# Designing a minibinder against a Buttiauxella DUF2004 protein

The target was a DUF2004 domain-containing protein from Buttiauxella sp. 3AFRM03.

Target sequence: MSSVKHPYFGTLNSLNSHGLDVVWEGKIAINNTETDAMVWIEGNTSFQMAQLDAFAALLTNISSVDARARIQLCNHLTRDDPYYLEYHVNELAESPVIAELIRASAEGIPSADAFVQKMRLHNIGLWHGQKTPLILDYMIDSDYSDDILAVGISLDGEAIYVSWES

Starting binder: MRRFEGLRFTREEILEILRQFRRKGSDDAREFIEWLADNYPRDEAIEKIAGLEDERFRRRLLRWLFFFFKRRRR

Structure prediction before any mutation:
């Protein structure tokens, strides 16, 4: 069991010895929307104030972090692996979001930039003590697809990776 | 119909099923996590997954679990 008091997060308690705990939940406003955020800690881990301070800074600057992550998503879809975009365009045309992207495109194939602009940031995961401490989960249309395109981010806000979490 | 509907599993059976689905592919694991979200409260569902050894896989499943809980609540 571990406990700490933090200016941003308030009192945090970890009671679980079974692996992982969600020790804080909040809603973060980004670009006229709200996104769920959570702090996770592994069992038998003491809270480190420096990491919690970094988490608070990341959440306070989340609009900037989100904008940078979307640049990395776009680079990923154009330079590394377009498959998330290609799959959804080819297989999920019944999605209203996909249908609009196709209709708005010049050649029936949405650009990566247009696609990423339509993606919603669905979850902000803050993973205390983990190698990838911030994970942003993006989805194109959660009513029609449960496939997540995630951006892993360092404590200083730099993108580490983009991963399709299917 | 969902293939896990009406079934019951022990915690140890849940862990073994997830280990097998890790080897077979993500779609099976994701479907099972959806079932888990339908049949257990959040804290119990997290506890069921907590025994998985693969940290990256466990985190992926937990993120799906939260997605399904959010979708179910709405």
């Amino acid at each position: 069991m571990s406990s700490v008091k933090h200016p941003y997060f308030g009192t945090l308690n970890s009671l679980n010895s079974h692996g992982l705990d969600v020790v804080w939940e909040g809603k973060i406003a980004i670009n006229n929307t709200e996104t769920d955020a959570m702090v996770w800690i592994e069992g038998n881990t003491s809270f480190q104030m420096a990491q919690l301070d970094a988490f608070a800074a990341l959440l306070t600057n989340i609009s900037s972090v989100d904008a940078r992550a979307r640049i990395q998503l776009c680079n990923h879809l154009t330079r590394d692996d377009p498959y998330y975009l290609e799959y959804h365009v080819n297989e999920l045309a019944e999605s209203p979001v996909i249908a609009e992207l196709i209709r708005a495109s010049a050649e029936g194939i949405p650009s990566a930039d247009a696609f990423v602009q339509k993606m919603r940031l669905h979850n902000i995961g803050l993973w205390h003590g983990q190698k990838t401490p911030l994970i942003l989960d993006y989805m194109i249309d959660s009513d029609y697809s449960d496939d997540i395109l995630a951006v892993g981010i360092s404590l200083d806000g730099e993108a580490i990776y983009v991963s399709w979490e299917s | 119909m969902r293939r896990f509907e009406g079934l019951r599993f022990t915690r140890e059976e849940i862990l073994e099923i997830l280990r097998q689905f890790r080897r077979k592919g993500s779609d099976d694991a994701r479907e099972f996590i959806e079932w888990l979200a339908d049949n257990y409260p959040r804290d119990e569902a997290i506890e069921k997954i907590a025994g998985l050894e693969d940290e990256r896989f466990r985190r992926r499943l937990l993120r799906w679990l939260f997605f399904f809980f959010k979708r179910r609540r709405r």

All structures and outcomes here came from computational prediction, not from measurement.

## 1. L62Y + F68L + K70I + R71P

The modelled interface deteriorated, and the mutant could not be placed reliably. Binder Leu62 had rested against target Leu20, Trp40 and Trp127, while binder Lys70 had paired with target Asp36 and hydrogen-bonded to His122. Crowding at position 62, loss of the lysine's charge or a proline in the helix could each have been responsible.

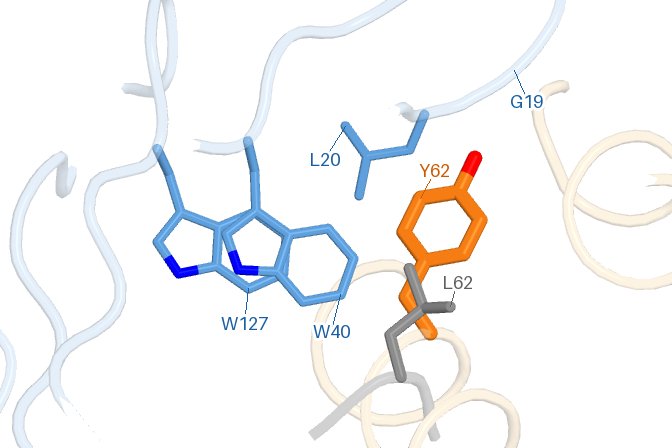
L62Y beside target Leu20, Trp40 and Trp127, with the old side chain gray, the new one orange and target residues blue. Each close-up shows one of several predicted models, with close polar atoms joined by dashes; the text counts only contacts that most of the models share.

## 2. F67H

Predicted affinity increased, making this mutant the baseline. Phenylalanine had lain against target His122, Met139, Ser142 and Asp146. Histidine kept most of that packing and added hydrogen bonds to His122 and Asp146, suggesting that a polar ring suited this partly polar patch. Binder Arg71 also replaced Arg30 as the salt-bridge partner of target Asp146.

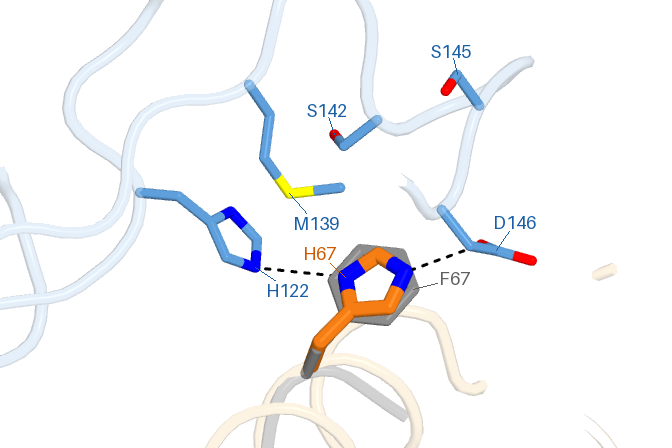
F67H with target His122, Met139, Ser142 and Asp146.

## 3. S26I + A45G

Predicted affinity decreased sharply, and no dependable binding arrangement emerged. In the baseline, binder Ser26 only grazed target Ser166, and binder Ala45 made no lasting contact, so lost contacts explained little. Glycine may have weakened its helix, or isoleucine disturbed its loop.

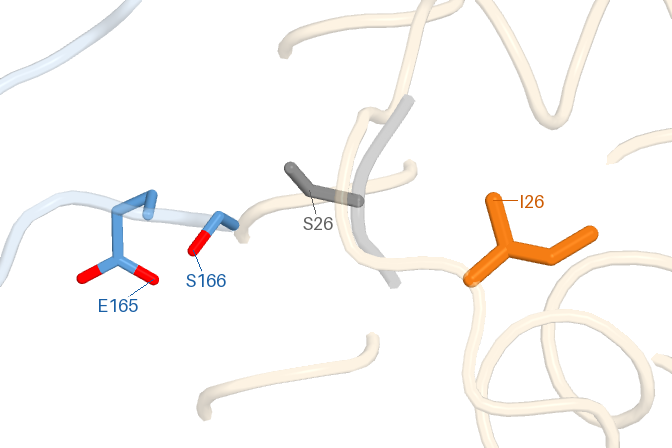
S26I near target Glu165 and Ser166, with the mutant overlaid on the baseline pose.

## 4. R42E + L62I

The modelled interface deteriorated. Binder Arg42 had formed a salt bridge with target Glu25, which glutamate could not replace. Ile62 still met target Leu20, Trp40 and Trp127. The charge reversal was the more visible loss, although isoleucine's different branching may also have mattered.

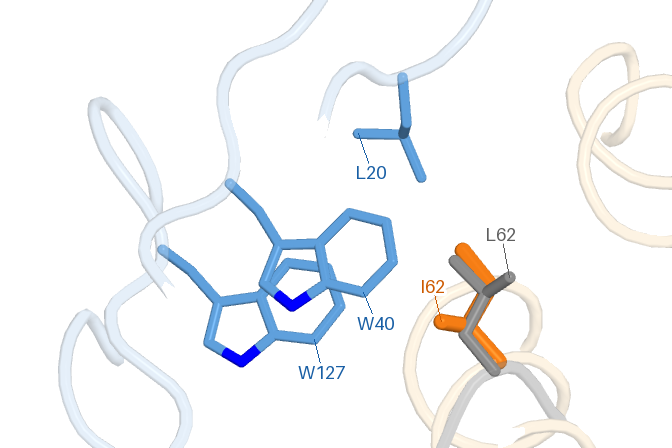
L62I with target Leu20, Trp40 and Trp127.

## 5. R59M + F66M

These mutations improved the modelled interface and were carried forward. Binder Met59 gave up arginine's hydrogen bonds to target Gln130 and the Thr132 backbone but still packed against Trp127 and Gln130. Binder Met66 reached target Trp40 as well as Met38, where the baseline phenylalanine had met only Met38. Flexible, nonpolar side chains probably suited this hydrophobic surface, though their contributions were not separated.

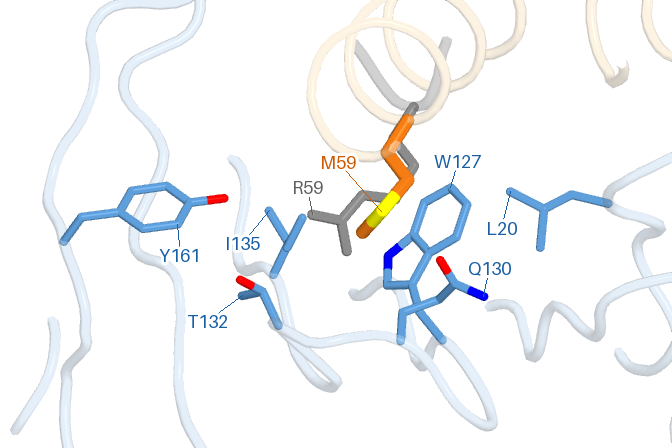
R59M with target Trp127, Gln130 and Thr132.

## 6. E47L + R74Y

A large decrease in predicted affinity followed. Binder Arg74 had formed a salt bridge with target Asp143 and a hydrogen bond to the Ser142 backbone, and tyrosine kept neither. Position 47 was marginal both before and after, but binder Ala50 and Arg58 lost their hold on target Leu20, so the damage may have extended beyond the terminal charge.

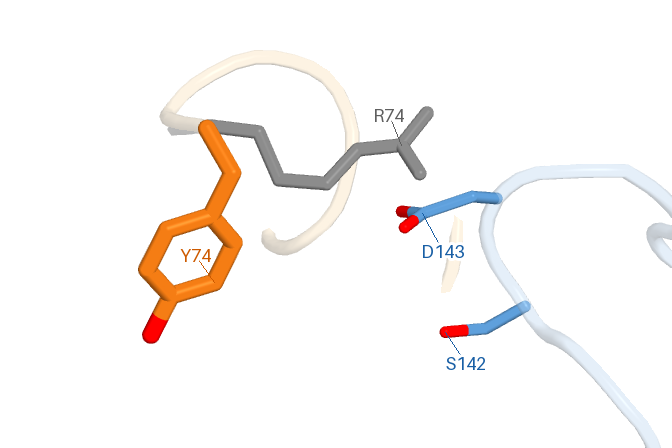
R74Y with target Ser142 and Asp143.

## 7. R42Q + R56D

The modelled interface deteriorated markedly. Binder Gln42 lost the salt bridge to target Glu25. Binder Arg56 had packed against target Tyr161 and hydrogen-bonded to Ser163, whereas the short aspartate made no lasting contact. Binder Ala50 also slipped from target Gly19 and Leu20, leaving several possible causes.

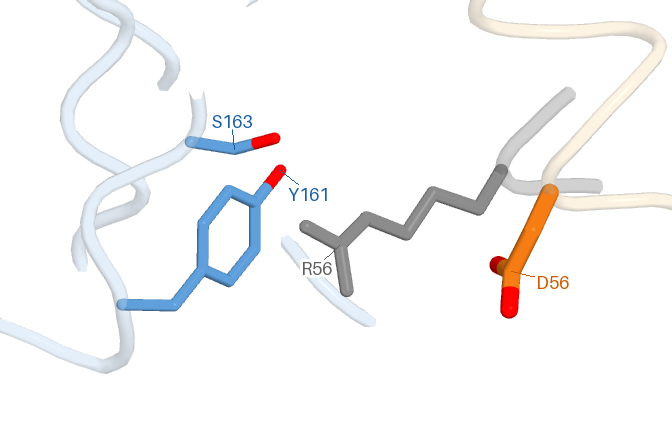
R56D with target Tyr161 and Ser163.

## 8. R30G + R63L

Predicted affinity decreased steeply, with no credible pose. Binder Arg30 had paired with target Asp147. Binder Arg63 had lain against target Trp127 and Ile135 while forming salt bridges with Asp137 and Glu165. Leucine could offer nonpolar surface but no partner for those acids, a plausible cause alongside the glycine introduced into a helix.

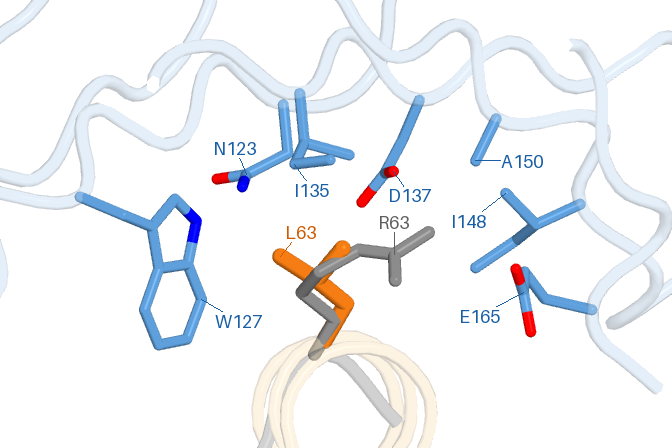
R63L with target Trp127, Ile135, Asp137 and Glu165.

## 9. R71K

Predicted affinity was essentially unchanged, and the baseline kept Arg71. Lysine preserved the salt bridge with target Asp146, suggesting that either positive side chain could serve here.

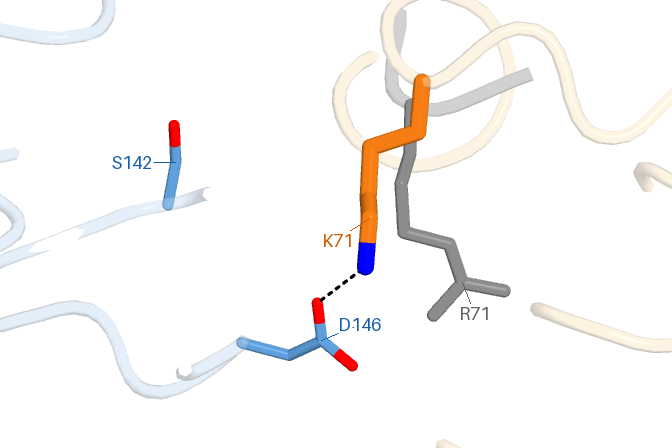
R71K with target Ser142 and Asp146.

## 10. W64I + H67Y + K70R + R71K

This combination decreased predicted affinity. Binder Tyr67 kept the hydrogen bond to target Asp146 but lost the one to His122. Binder Arg70 still paired with target Asp36, but exchanged a hydrogen bond to the His122 backbone for one to Asn123. Binder Ile64 lost tryptophan's packing and hydrogen bond around target Glu165. Since R71K alone had been neutral, the other mutations were the likelier causes.

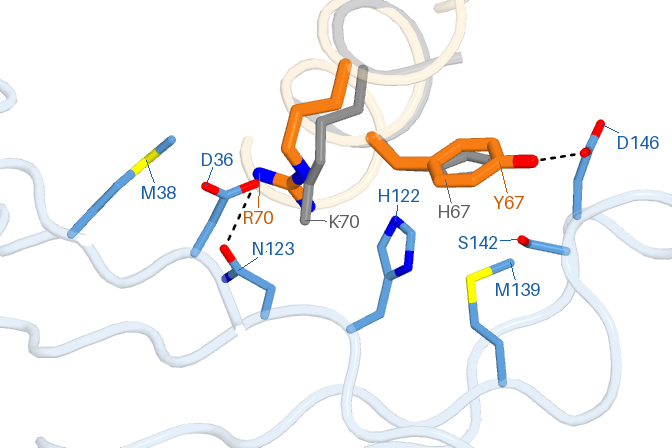
H67Y + K70R with target Asp36, His122, Asn123 and Asp146.

## 11. R30S + R56E

The modelled interface held roughly steady, and the baseline stayed in place. Binder Ser30 lost the salt bridge to target Asp147, and binder Glu56 left target Tyr161 and Ser163, only brushing Thr132. Both arginines thus seemed dispensable. This pointed toward R63L in mutant 8 and argued against blaming mutant 7 simply on the loss of Arg56.

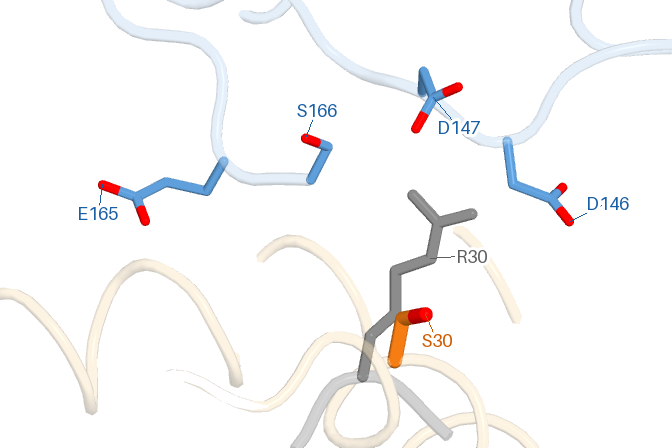
R30S with target Asp146, Asp147 and Ser166.

## 12. L62Y

On its own, this mutation greatly decreased predicted affinity. Tyrosine met the same target residues as leucine: Leu20, Trp40 and Trp127. However, binder Ala50 and Arg58 both lost contact with target Leu20. The larger ring probably crowded the site and displaced neighboring contacts.

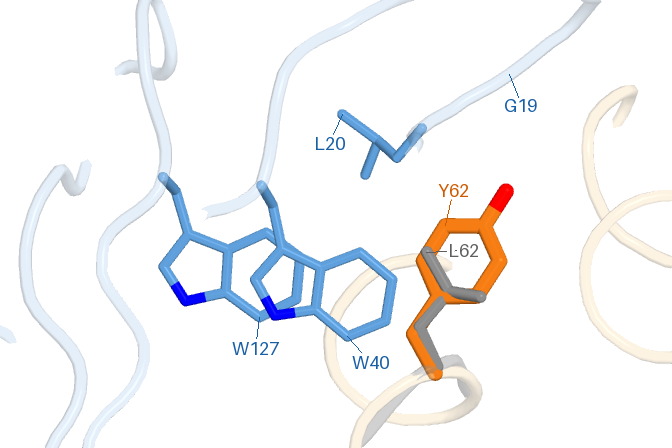
L62Y with target Gly19, Leu20, Trp40 and Trp127.

## 13. A50G + R60K

The modelled interface improved, and both mutations joined the baseline. Binder Ala50 had packed against target Gly19 and Leu20. Glycine instead made a backbone-to-backbone hydrogen bond with Leu20, perhaps because removing the methyl group allowed a closer approach. Binder Lys60 still packed against target Glu165 but traded that salt bridge for a hydrogen bond to the Ser166 backbone. Either change could have supplied the gain.

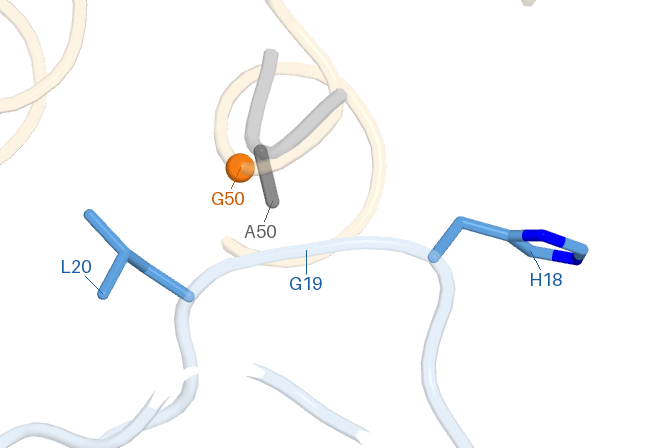
A50G with target His18, Gly19 and Leu20.

## 14. R11K + E55D + R56A + R58Y

The modelled interface deteriorated severely, and the binder shifted. Its Arg58 had packed against target Leu20 and paired with Glu42, whereas tyrosine only skimmed Gln130. Binder Asp55 lost a hydrogen bond to the target Lys131 backbone, Ala56 lost one to target Ser163, and position 11 had hardly been engaged. Contacts with target Glu25, Trp40 and Asp147 disappeared elsewhere. Losing Arg58 plausibly loosened the pose, but this was not tested alone.

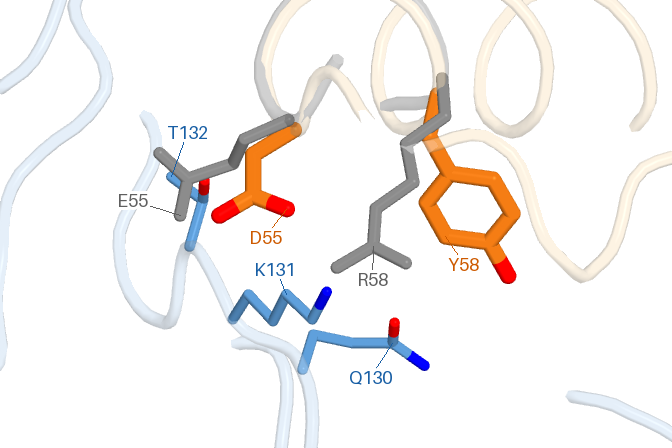
E55D + R58Y near target Gln130, Lys131 and Thr132, with the baseline binder overlaid on the new pose.

## 15. A29V + K48I + E55S + W64I

Predicted affinity increased, and this mutant became the baseline. Binder Ser55 hydrogen-bonded to target Gln130, replacing glutamate's packing there and its contacts with Lys131. Binder Val29 just reached target Ser166, Ile48 stayed out of contact, and Ile64 gave up most of tryptophan's contact with target Glu165 and Ser166. Although binder His67 regained packing against target His122, the contacts did not clearly explain the gain. They did show that Trp64 was replaceable.

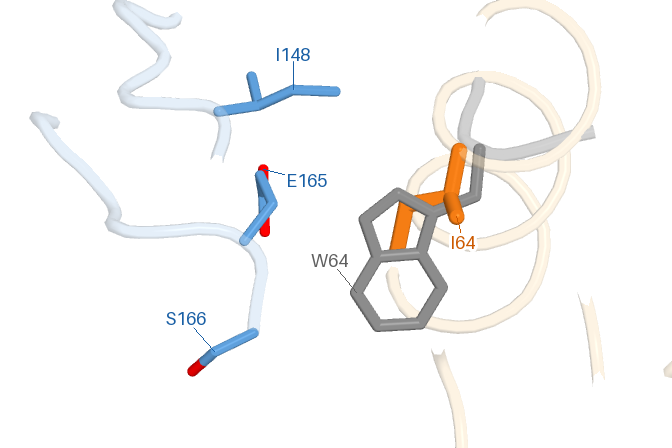
W64I with target Ile148, Glu165 and Ser166.

## 16. S55E

Restoring glutamate left predicted affinity about the same, so Ser55 remained. The hydrogen bond to target Gln130 disappeared, and the new negative charge sat near target Glu42, at no evident cost. E55S was therefore unlikely to explain the preceding gain by itself.

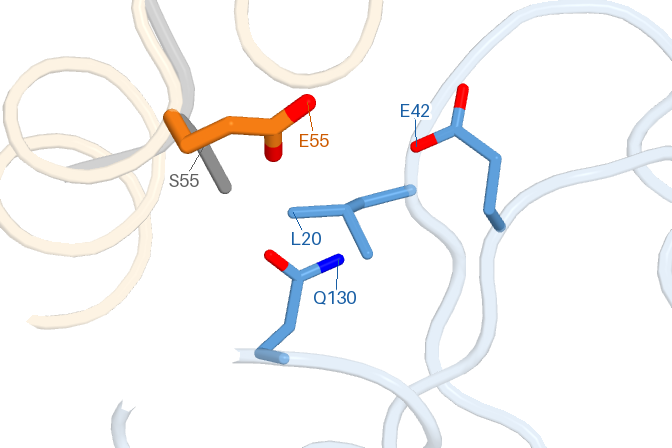
S55E with target Leu20, Glu42 and Gln130.

## 17. G50A + M59R

With these reversions, the modelled interface deteriorated. Binder Ala50 touched target Gly19 but lost the backbone hydrogen bond to Leu20. Binder Arg59 kept the packing against target Trp127 and Gln130 and recovered its hydrogen bond to the Thr132 backbone. The result supported keeping Gly50 and Met59 without showing which mattered more.

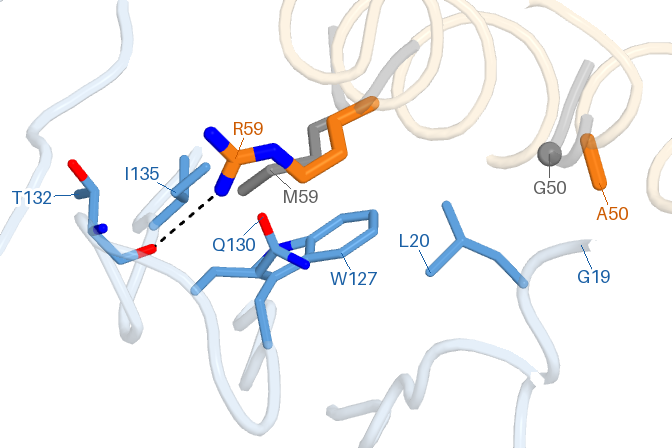
M59R + G50A with target Gly19, Leu20, Trp127 and Thr132.

## 18. F9L + G51E + L62A + F68H

Predicted affinity decreased. Binder Ala62 reached target Trp40 but no longer Leu20 or Trp127, probably underfilling the site. Binder His68 only grazed target Asp146, against which phenylalanine had packed. Leu9 and Glu51 made no lasting target contact, although Glu51 might have disturbed neighboring Gly50, whose hydrogen bond to target Leu20 vanished.

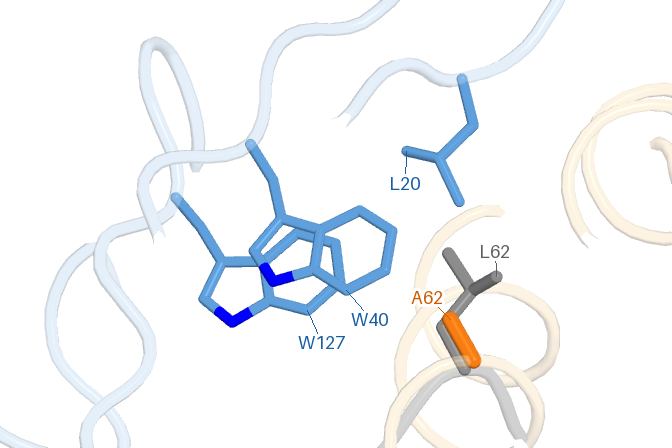
L62A with target Leu20, Trp40 and Trp127.

## 19. R56S + M59L + R63K + R73W

A major deterioration of the modelled interface left the binder's position uncertain. Binder Arg56 had already seemed dispensable, Arg73 had scarcely reached target Asp36, and M59L kept a nonpolar side chain where methionine had met target Trp127. R63K was a plausible cause, since lysine lacks the broad guanidinium group with which binder Arg63 had bridged target Asp137 and Glu165. The accompanying mutations left this unproven.

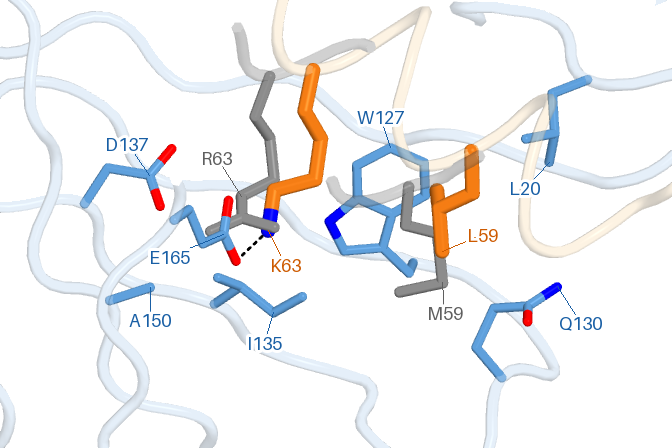
R63K + M59L with target Trp127, Gln130, Asp137 and Glu165.

## What the predictions favor

The best design was mutant 15, carrying A29V + K48I + A50G + E55S + R59M + R60K + W64I + F66M + F67H. Its interface was confidently modelled, and its predicted affinity was far above that of the starting binder.

Final sequence: MRRFEGLRFTREEILEILRQFRRKGSDDVREFIEWLADNYPRDEAIEIIGGLEDSRFRMKLLRILMHFFKRRRR

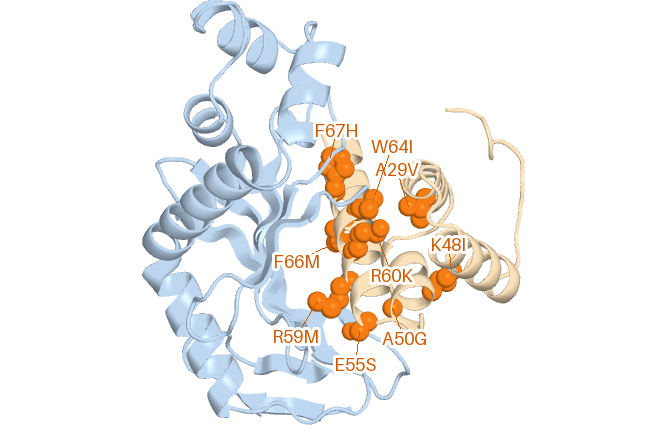
The final complex, with the target pale blue, the binder pale orange and side chains that differ from the start shown as orange spheres.

The predictions favored a binder whose fourth helix laid moderately sized nonpolar side chains across target Leu20, Met38, Trp40 and Trp127. Binder Leu62 sat at the center, with Met59 and Met66 on either side. At the edges, binder Gly50 hydrogen-bonded to the target Leu20 backbone, and His67, the only individually demonstrated improvement, offered a polar ring to target His122 and Asp146.

Around this core, the models favored positive side chains facing the target's acids. Binder Arg63 met target Asp137 and Glu165, Arg58 met Glu42, Arg42 met Glu25, Lys70 met Asp36, and Arg74 met Asp143. Mutants altering these residues fared worse, though always with other mutations present. Binder position 71 accepted arginine or lysine opposite target Asp146, while positions 30, 55, 56 and 64 tolerated some quite different side chains.

The clearest change to avoid was the bulky tyrosine at binder position 62. More tentatively, the predictions disfavored shrinking that leucine, replacing Arg63 even with lysine, or stripping away the charges that flanked the hydrophobic core.